Substitutions in a minibinder against Colletotrichum profilin

The starting design is a 63-residue minibinder that lays two helices across a helix and neighbouring strands of profilin from Colletotrichum. All structures and binding outcomes here are computed, and none comes from an experiment.

Target sequence: MSWQAYVDTSLVGTGHVDKAAIISIAGDSAWASTAGFTLSATEMKVIADIVKGDKTVTDKAFADGLFIGGERYVMARAEEGAIYARKGKEGIAVAKSTQAVLLGHHSEVQQAGNATQAVQKLADYLVSVGY

Starting binder: GLSKKEMLEMIDMLMDMVFEEMERIMAGAGHGDGEERKERRKAMKAYAKIYDFLQALYDRLAQ

This is the structural model for those sequences.
């Protein structure tokens, strides 16, 4: 299955997220994304640093916000390779696998818990198959 | 009694309330010095722990 198919089918296709992206664990390249859901190089690096446990970057994000697509989200969770952040009733769930970082955006009509579970489930699957 | 669905909806509502408070704290951030930013970081991390607990409870009940 291609990286774009993971985004389209295994994330967006769940109905629990409306946009998704998969980036390298180093945060230096985007492997796949929903059209229009674009992270800058700086944004990818910050997310990668947080999921790898960088305390300084994580503390800065708690104080100042997490920026995704140029928009500020309030980060409420950054533990054990996972992030959850919100902007109003929309949110971003993040999880890492061995080689990738997965992001799922949910709309105001989607549930944060379901989005988080969908993203983590794919991350766990990728780990199980070596990614 | 409350159904599993109703309990999950209540937990999701509590998580929304936690985020609303965090958003108010962030929106109130001004030209604060290092102390204001430090206090904001502490508050946000405390609310994040509450959110994490609620998410864990949600996940346990949804199994």
């Amino acid at each position: 299955m291609s990286w774009q198919a993971y985004v389209d089918t295994s994330l967006v296709g769940t109905g629990h997220v409306d946009k998704a992206a998969i980036i390298s664990i180093a945060g230096d390249s985007a492997w796949a994304s929903t059209a229009g859901f674009t992270l800058s190089a700086t944004e990818m690096k910050v997310i990668a640093d947080i999921v790898k446990g960088d305390k300084t970057v994580t503390d800065k994000a708690f104080a100042d916000g997490l920026f995704i697509g140029g928009e500020r989200y309030v980060m409420a969770r950054a533990e054990e390779g996972a992030i959850y952040a919100r902007k109003g009733k929309e949110g971003i769930a993040v999880a890492k696998s061995t080689q990738a970082v997965l992001l799922g955006h949910h709309s105001e009509v989607q549930q944060a818990g379901n989005a988080t579970q969908a993203v983590q489930k794919l991350a766990d699957y990728l780990v199980s198959v070596g990614y | 009694g409350l159904s599993k669905k109703e309990m999950l909806e209540m937990i999701d509502m509590l998580m929304d309330m936690v985020f609303e408070e965090m958003e108010r704290i962030m929106a109130g951030a001004g030209h604060g010095d290092g102390e204001e930013r430090k206090e904001r970081r502490k508050a946000m991390k405390a609310y994040a722990k509450i959110y994490d607990f609620l998410q864990a409870l949600y996940d346990r009940l949804a199994q």

The binder's first helix sets Phe19, Met22 and Met26 on a patch around target Val74 and Ala76, while its Asp16 pairs with target Arg86 and Lys89. The second helix offers Arg37, Arg40, Arg41 and Lys45 to the acidic target residues Asp59 and Asp64. Each round starts from the baseline, meaning the best design so far.

Round 1. p.Ala48Lys replaces a small second-helix residue resting on target Phe62 and Ala76. With this substitution, predicted association deteriorates, and the baseline stays. The variant cannot be placed reliably, but a long, charged side chain probably fits this close contact poorly.

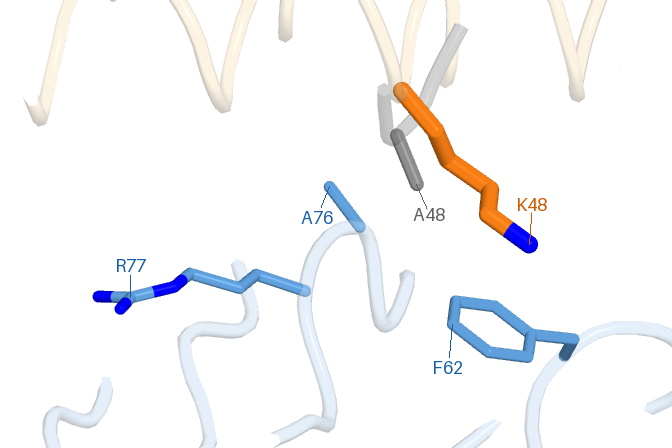
The p.Ala48Lys site, with the old side chain in gray, the new in orange, and target Phe62, Ala76 and Arg77 in blue. Dashes in these pictures mark polar contacts in a single prediction; the text goes by what most predictions agree on, which may be fewer bonds.

Round 2. p.Met26Ala/p.Arg41Tyr/p.Lys45Leu alters both helices. Met26 touches target Ala63, Asp64, Arg72 and Val74, and both basic residues pair with target Asp59. Predicted affinity falls far below the baseline, with no dependable pose. Losing packing and salt bridges together may be responsible, though the effects cannot be separated.

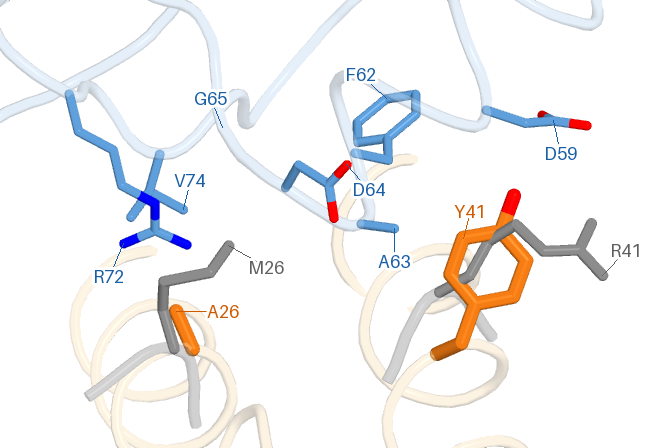
p.Met26Ala/p.Arg41Tyr near target Asp59, Ala63, Asp64, Arg72 and Val74.

Round 3. p.Arg41Lys changes a salt-bridge partner of target Asp59 but keeps its charge. It leaves predicted binding about the same, so the baseline keeps arginine. Lysine makes the same salt bridge, suggesting that arginine's particular shape is unnecessary here.

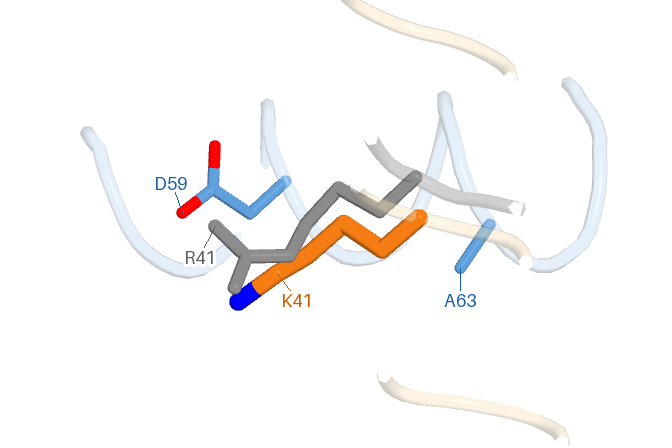
p.Arg41Lys beside target Asp59 and Ala63.

Round 4. p.Asp16Lys/p.Ala48Gly/p.Gln55Ser reverses the charge facing target Arg86 and Lys89, removes the methyl against target Phe62 and Ala76, and changes a glutamine with no stable contact. Modelled engagement of the target wanes, and the variant is dropped. Binder Lys16 and Ser55 find no lasting partner, and Gly48 only grazes target Ala76. The lost salt bridges, the lost packing or glycine's flexibility could each contribute.

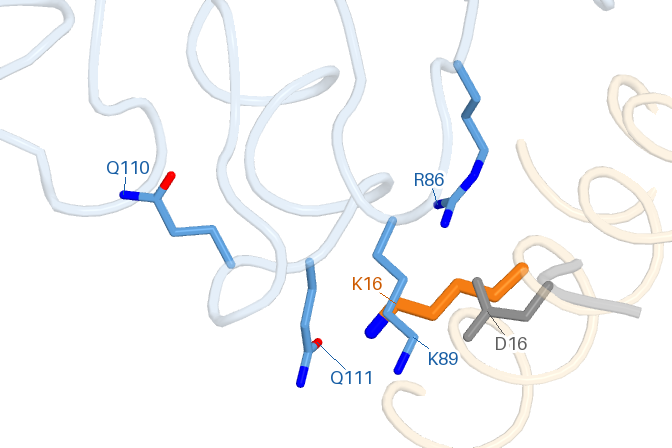
p.Asp16Lys with target Arg86 and Lys89.

Round 5. In p.Glu23Asp/p.Met26Trp/p.Asp52Leu, the outgoing glutamate hydrogen-bonds to the target Gly88 backbone, the methionine lies against target Arg72 and its neighbours, and the aspartate pairs with target Arg77. When these substitutions enter the baseline, predicted binding is greatly weakened, so none is kept. No trustworthy pose emerges, leaving tryptophan's bulk and the disruption of polar contacts as possibilities only.

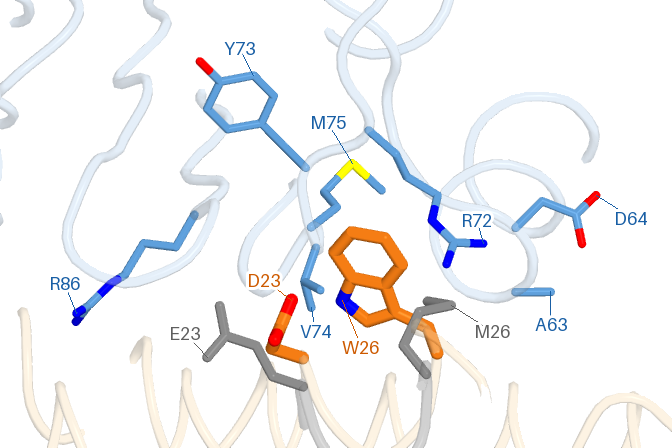
p.Glu23Asp/p.Met26Trp laid onto the earlier design's pose, near target Asp64, Arg72, Val74 and Arg86.

Round 6. p.Met22Lys/p.Arg37Lys replaces a methionine on target Val74 and Ala76 and an arginine paired with target Asp64. Once both are made, the computed interaction is severely undermined, and the baseline stands. The binder's placement is uncertain, but putting a charge on a nonpolar patch is a plausible cost.

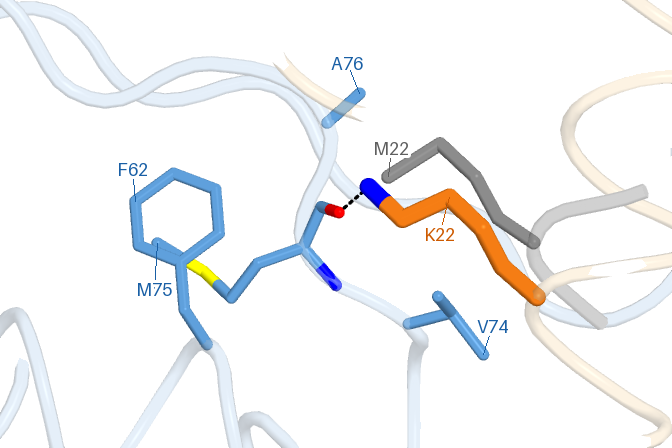
p.Met22Lys facing target Phe62, Val74 and Ala76.

Round 7. p.Ala48Ser adds a hydroxyl to the residue against target Phe62 and Ala76. With it, predicted association improves, and this becomes the baseline. Ser48 still touches target Phe62 and hydrogen-bonds to the target Ala76 backbone, although binder Met22 loses contact with target Val74. Serine seems small enough to fit where lysine may not, while adding a bond alanine cannot make.

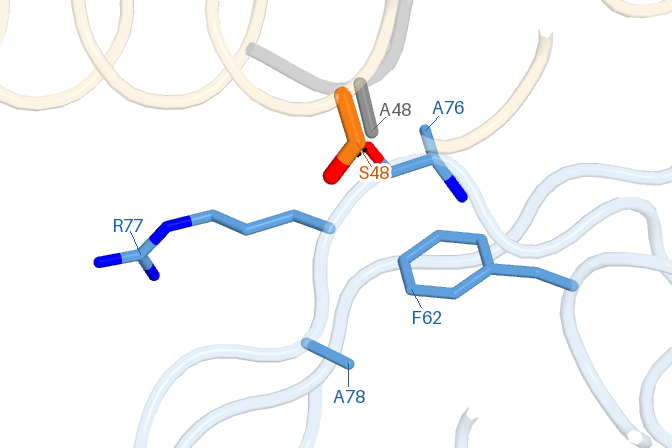
p.Ala48Ser beside target Phe62 and Ala76.

Round 8. p.Glu9Ala/p.Phe19His changes a first-helix glutamate with no regular target partner and the ring lying on target Val74 and Arg86. Predicted affinity declines from the baseline, and neither is retained. His19 touches the same residues, and binder Glu23 gains contact with target Val74, so the contacts do not explain the decline.

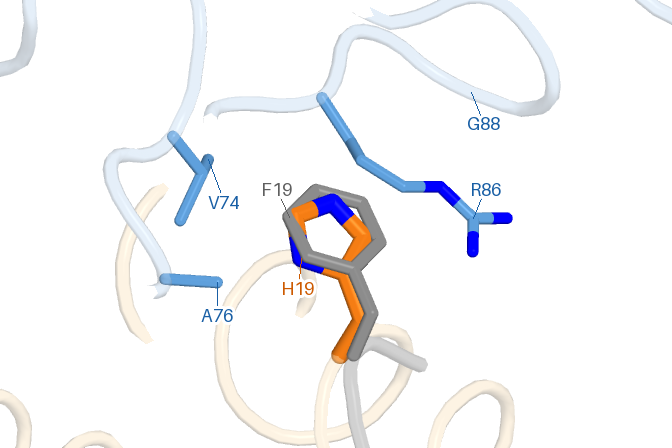
p.Phe19His against target Val74 and Arg86.

Round 9. p.Phe19Tyr/p.Tyr58Ser alters that same ring on target Val74 and Arg86, plus a second-helix tyrosine with no stable contact. The pair strengthens predicted binding and joins the baseline. Tyr19 keeps the old contacts, reaches target Lys87 and Gly88, and hydrogen-bonds to the Gly88 backbone as binder Glu23 stops doing so. Binder Met22 and Glu23 now touch target Val74, Tyr51 hydrogen-bonds to target Arg86, and Met26 leaves target Ala63. The added hydroxyl is a plausible cause, but it is not tested alone.

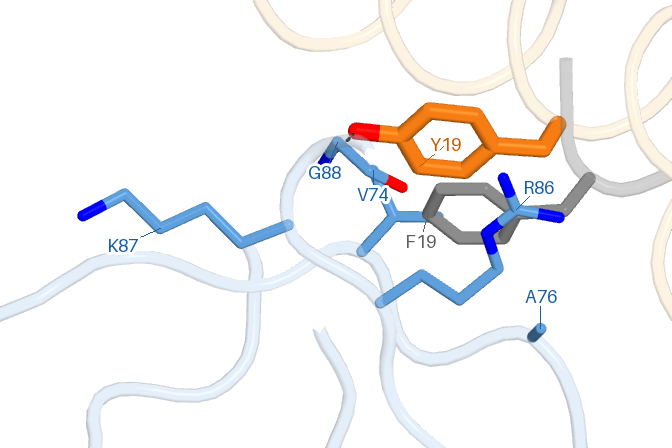
p.Phe19Tyr among target Val74, Arg86, Lys87 and Gly88.

Round 10. p.Tyr19Trp/p.Arg40Glu replaces the tyrosine bonded to target Gly88 and an arginine that holds the target's Ala63 backbone and Asp64 side chain. Modelled engagement drops sharply, and the baseline is unchanged. There is no reliable pose, but glutamate could repel target Asp64, and tryptophan is larger and lacks the hydroxyl.

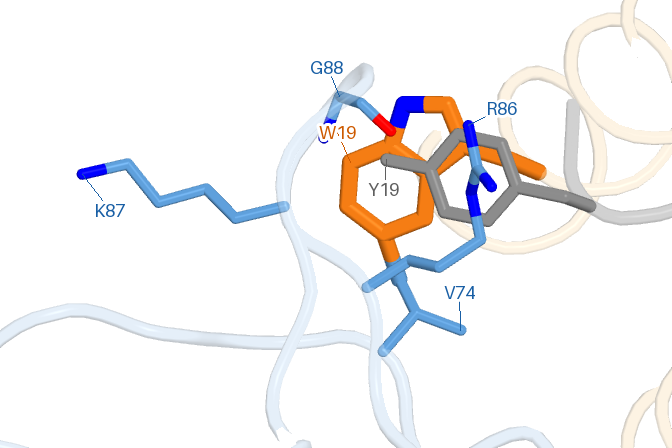
p.Tyr19Trp near target Val74, Arg86, Lys87 and Gly88.

Round 11. p.Met22Leu/p.Arg40Lys/p.Tyr51Ile changes the methionine on target Val74, the arginine on target Ala63 and Asp64, and a tyrosine against target Ala76, Arg77, Tyr84 and Arg86. When the set is introduced, predicted binding is much weaker, and it is discarded. The complex is too uncertain to read. Losing Tyr51's ring and its hydrogen bond to target Arg86 may matter, as may the other substitutions.

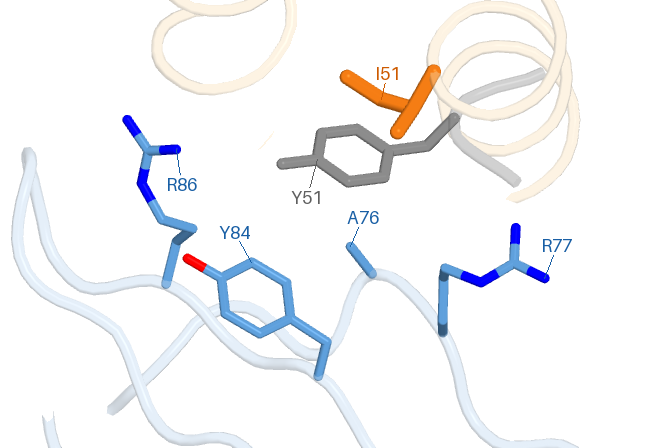
p.Tyr51Ile with target Ala76, Arg77, Tyr84 and Arg86.

Round 12. p.Met15Asn/p.Arg41Trp/p.Asp52Val replaces a methionine brushing target Arg86, an arginine paired with target Asp59, and an aspartate that pairs with target Arg77 but sits near target Glu79. Once these are made, the computed interaction is roughly preserved, and the baseline stays. Asn15 remains marginal, Trp41 lies on target Asp59 and Ala63, and Val52 rests on target Arg77. New packing and less repulsion may offset the lost salt bridges and some lost packing by binder Tyr51.

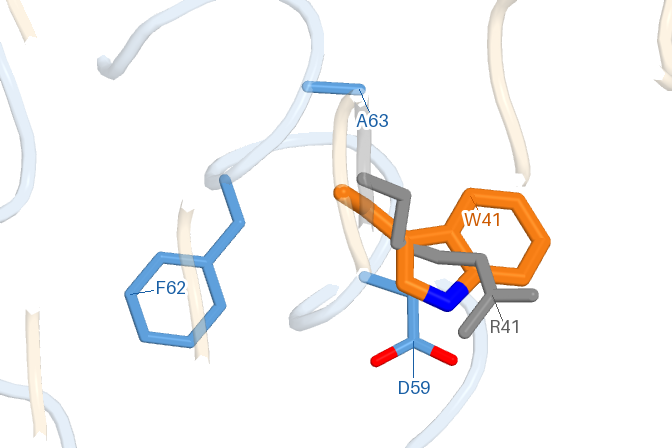
p.Arg41Trp beside target Asp59, Phe62 and Ala63.

Round 13. p.Asp52Val/p.Gln55Glu changes two neighbours of target Arg77, the aspartate salt-bridged to it and the glutamine resting against it. With this pair, predicted association improves, and both are carried forward. Val52 packs against target Arg77, which binder Tyr51 no longer touches, and Glu55 takes over the salt bridge. Moving the acid along one helical turn probably keeps the attraction while easing repulsion from target Glu79.

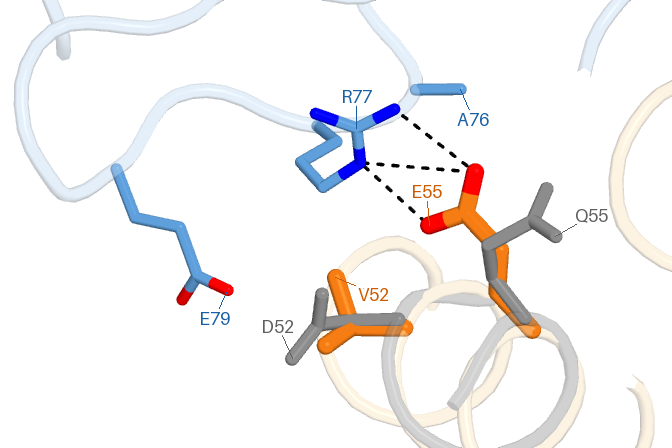
p.Asp52Val/p.Gln55Glu around target Arg77 and Glu79.

Round 14. p.Met15Gln/p.Arg40Lys replaces the methionine skimming target Arg86 and the arginine holding target Ala63 and Asp64. Predicted affinity shows no real departure from the baseline, which is retained. Gln15 stays peripheral, while Lys40 keeps the backbone hydrogen bond to target Ala63 without the salt bridge. That bridge therefore looks dispensable here.

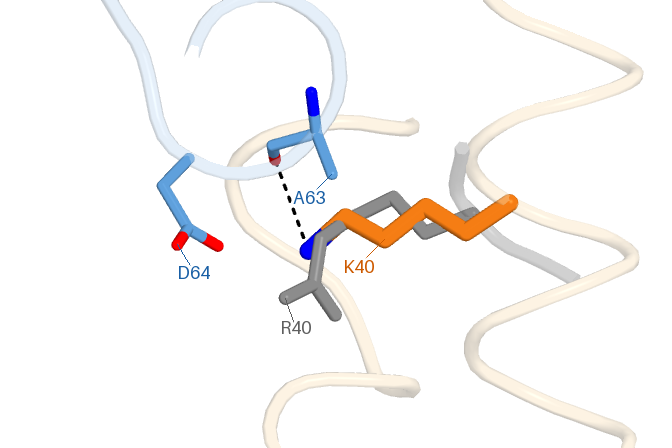
p.Arg40Lys next to target Ala63 and Asp64.

Round 15. p.Arg41Tyr/p.Glu55Asp changes salt-bridge partners of target Asp59 and Arg77, respectively. It leaves predicted binding essentially unchanged and is not adopted. Tyr41 lies against target Asp59 and Ala63, and Asp55 keeps its salt bridge with less packing. This tolerance suggests that tyrosine alone does not account for round 2.

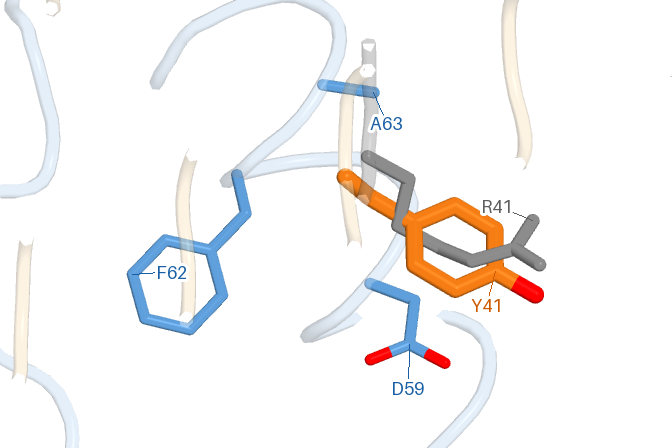
p.Arg41Tyr with target Asp59, Phe62 and Ala63.

Round 16. p.Tyr19Ser/p.Arg40Gly/p.Val52Glu replaces the ring spanning target Val74 and Arg86 to Gly88, the arginine on target Ala63 and Asp64, and the valine on target Arg77. Modelled engagement falls steeply, so the baseline holds. No convincing pose is found. Removing two large contacting side chains and returning an acid near target Glu79 could all contribute.

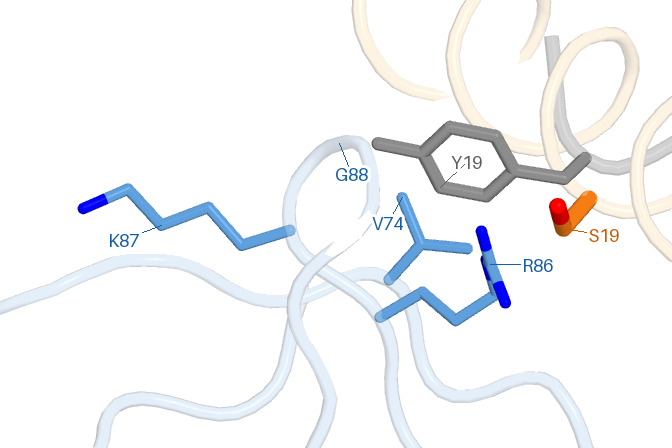
p.Tyr19Ser facing target Val74, Arg86, Lys87 and Gly88.

Round 17. p.Met26Ile/p.Gly30Asp/p.Arg37Tyr changes the methionine on target Asp64, Arg72 and Val74, a loop glycine with no lasting contact, and an arginine paired with target Asp64. Once these are made, the predicted interaction is strengthened, giving a new baseline. Ile26 keeps target Asp64 and Arg72, Tyr37 rests on target Lys60 and Ala63, and Asp30 has no steady partner. Binder His31 now hydrogen-bonds to target Asp64, while binder Arg41 loses its salt bridge. Aromatic packing and a repositioned loop may both help, but no single substitution can be credited.

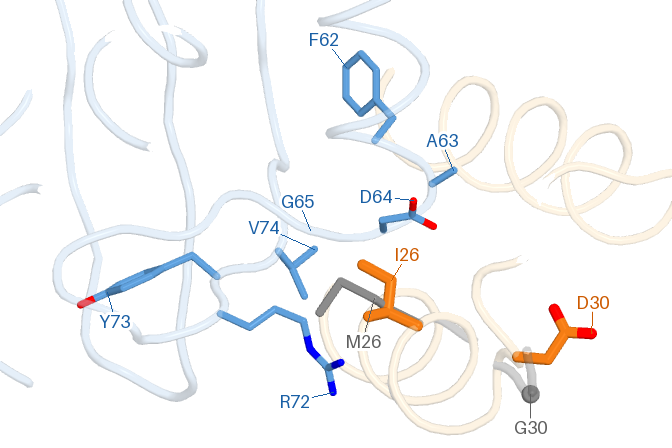
p.Met26Ile/p.Gly30Asp near target Asp64, Arg72 and Val74.

The best design overall is the round 17 baseline, predicted to bind far better than the start. It carries p.Phe19Tyr/p.Met26Ile/p.Gly30Asp/p.Arg37Tyr/p.Ala48Ser/p.Asp52Val/p.Gln55Glu/p.Tyr58Ser.

Final binder: GLSKKEMLEMIDMLMDMVYEEMERIIAGADHGDGEEYKERRKAMKAYSKIYVFLEALSDRLAQ

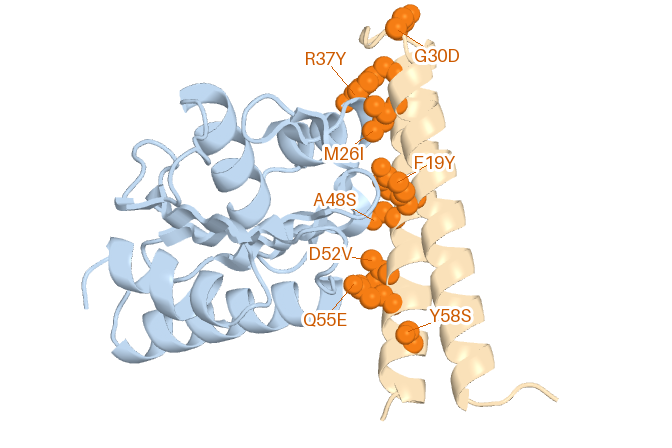
The final complex, with the target in pale blue, the binder in pale orange, and side chains that differ from the start as orange spheres.

Against this profilin, the predictions favor a binder that covers target Phe62, Val74 and Ala76 and hydrogen-bonds to the nearby backbone. The clearest preference is serine at binder position 48. Evidence from combined substitutions supports tyrosines at binder positions 19 and 51, methionine at 22, and isoleucine at 26 alongside tyrosine at 37.

Around that core, they favor an acid at binder position 16 for target Arg86, and valine at 52 with an acid at 55 for target Arg77. Binder position 40 suits arginine or lysine reaching the target Ala63 backbone, while binder His31 and Lys45 meet target Asp64 and Asp59. Binder positions 15 and 41 appear tolerant.

The predictions disfavor lysine at binder position 48. With less certainty about individual causes, they also argue against lysine at 16 or 22, histidine, tryptophan or serine at 19, alanine or tryptophan at 26, and glutamate or glycine at 40.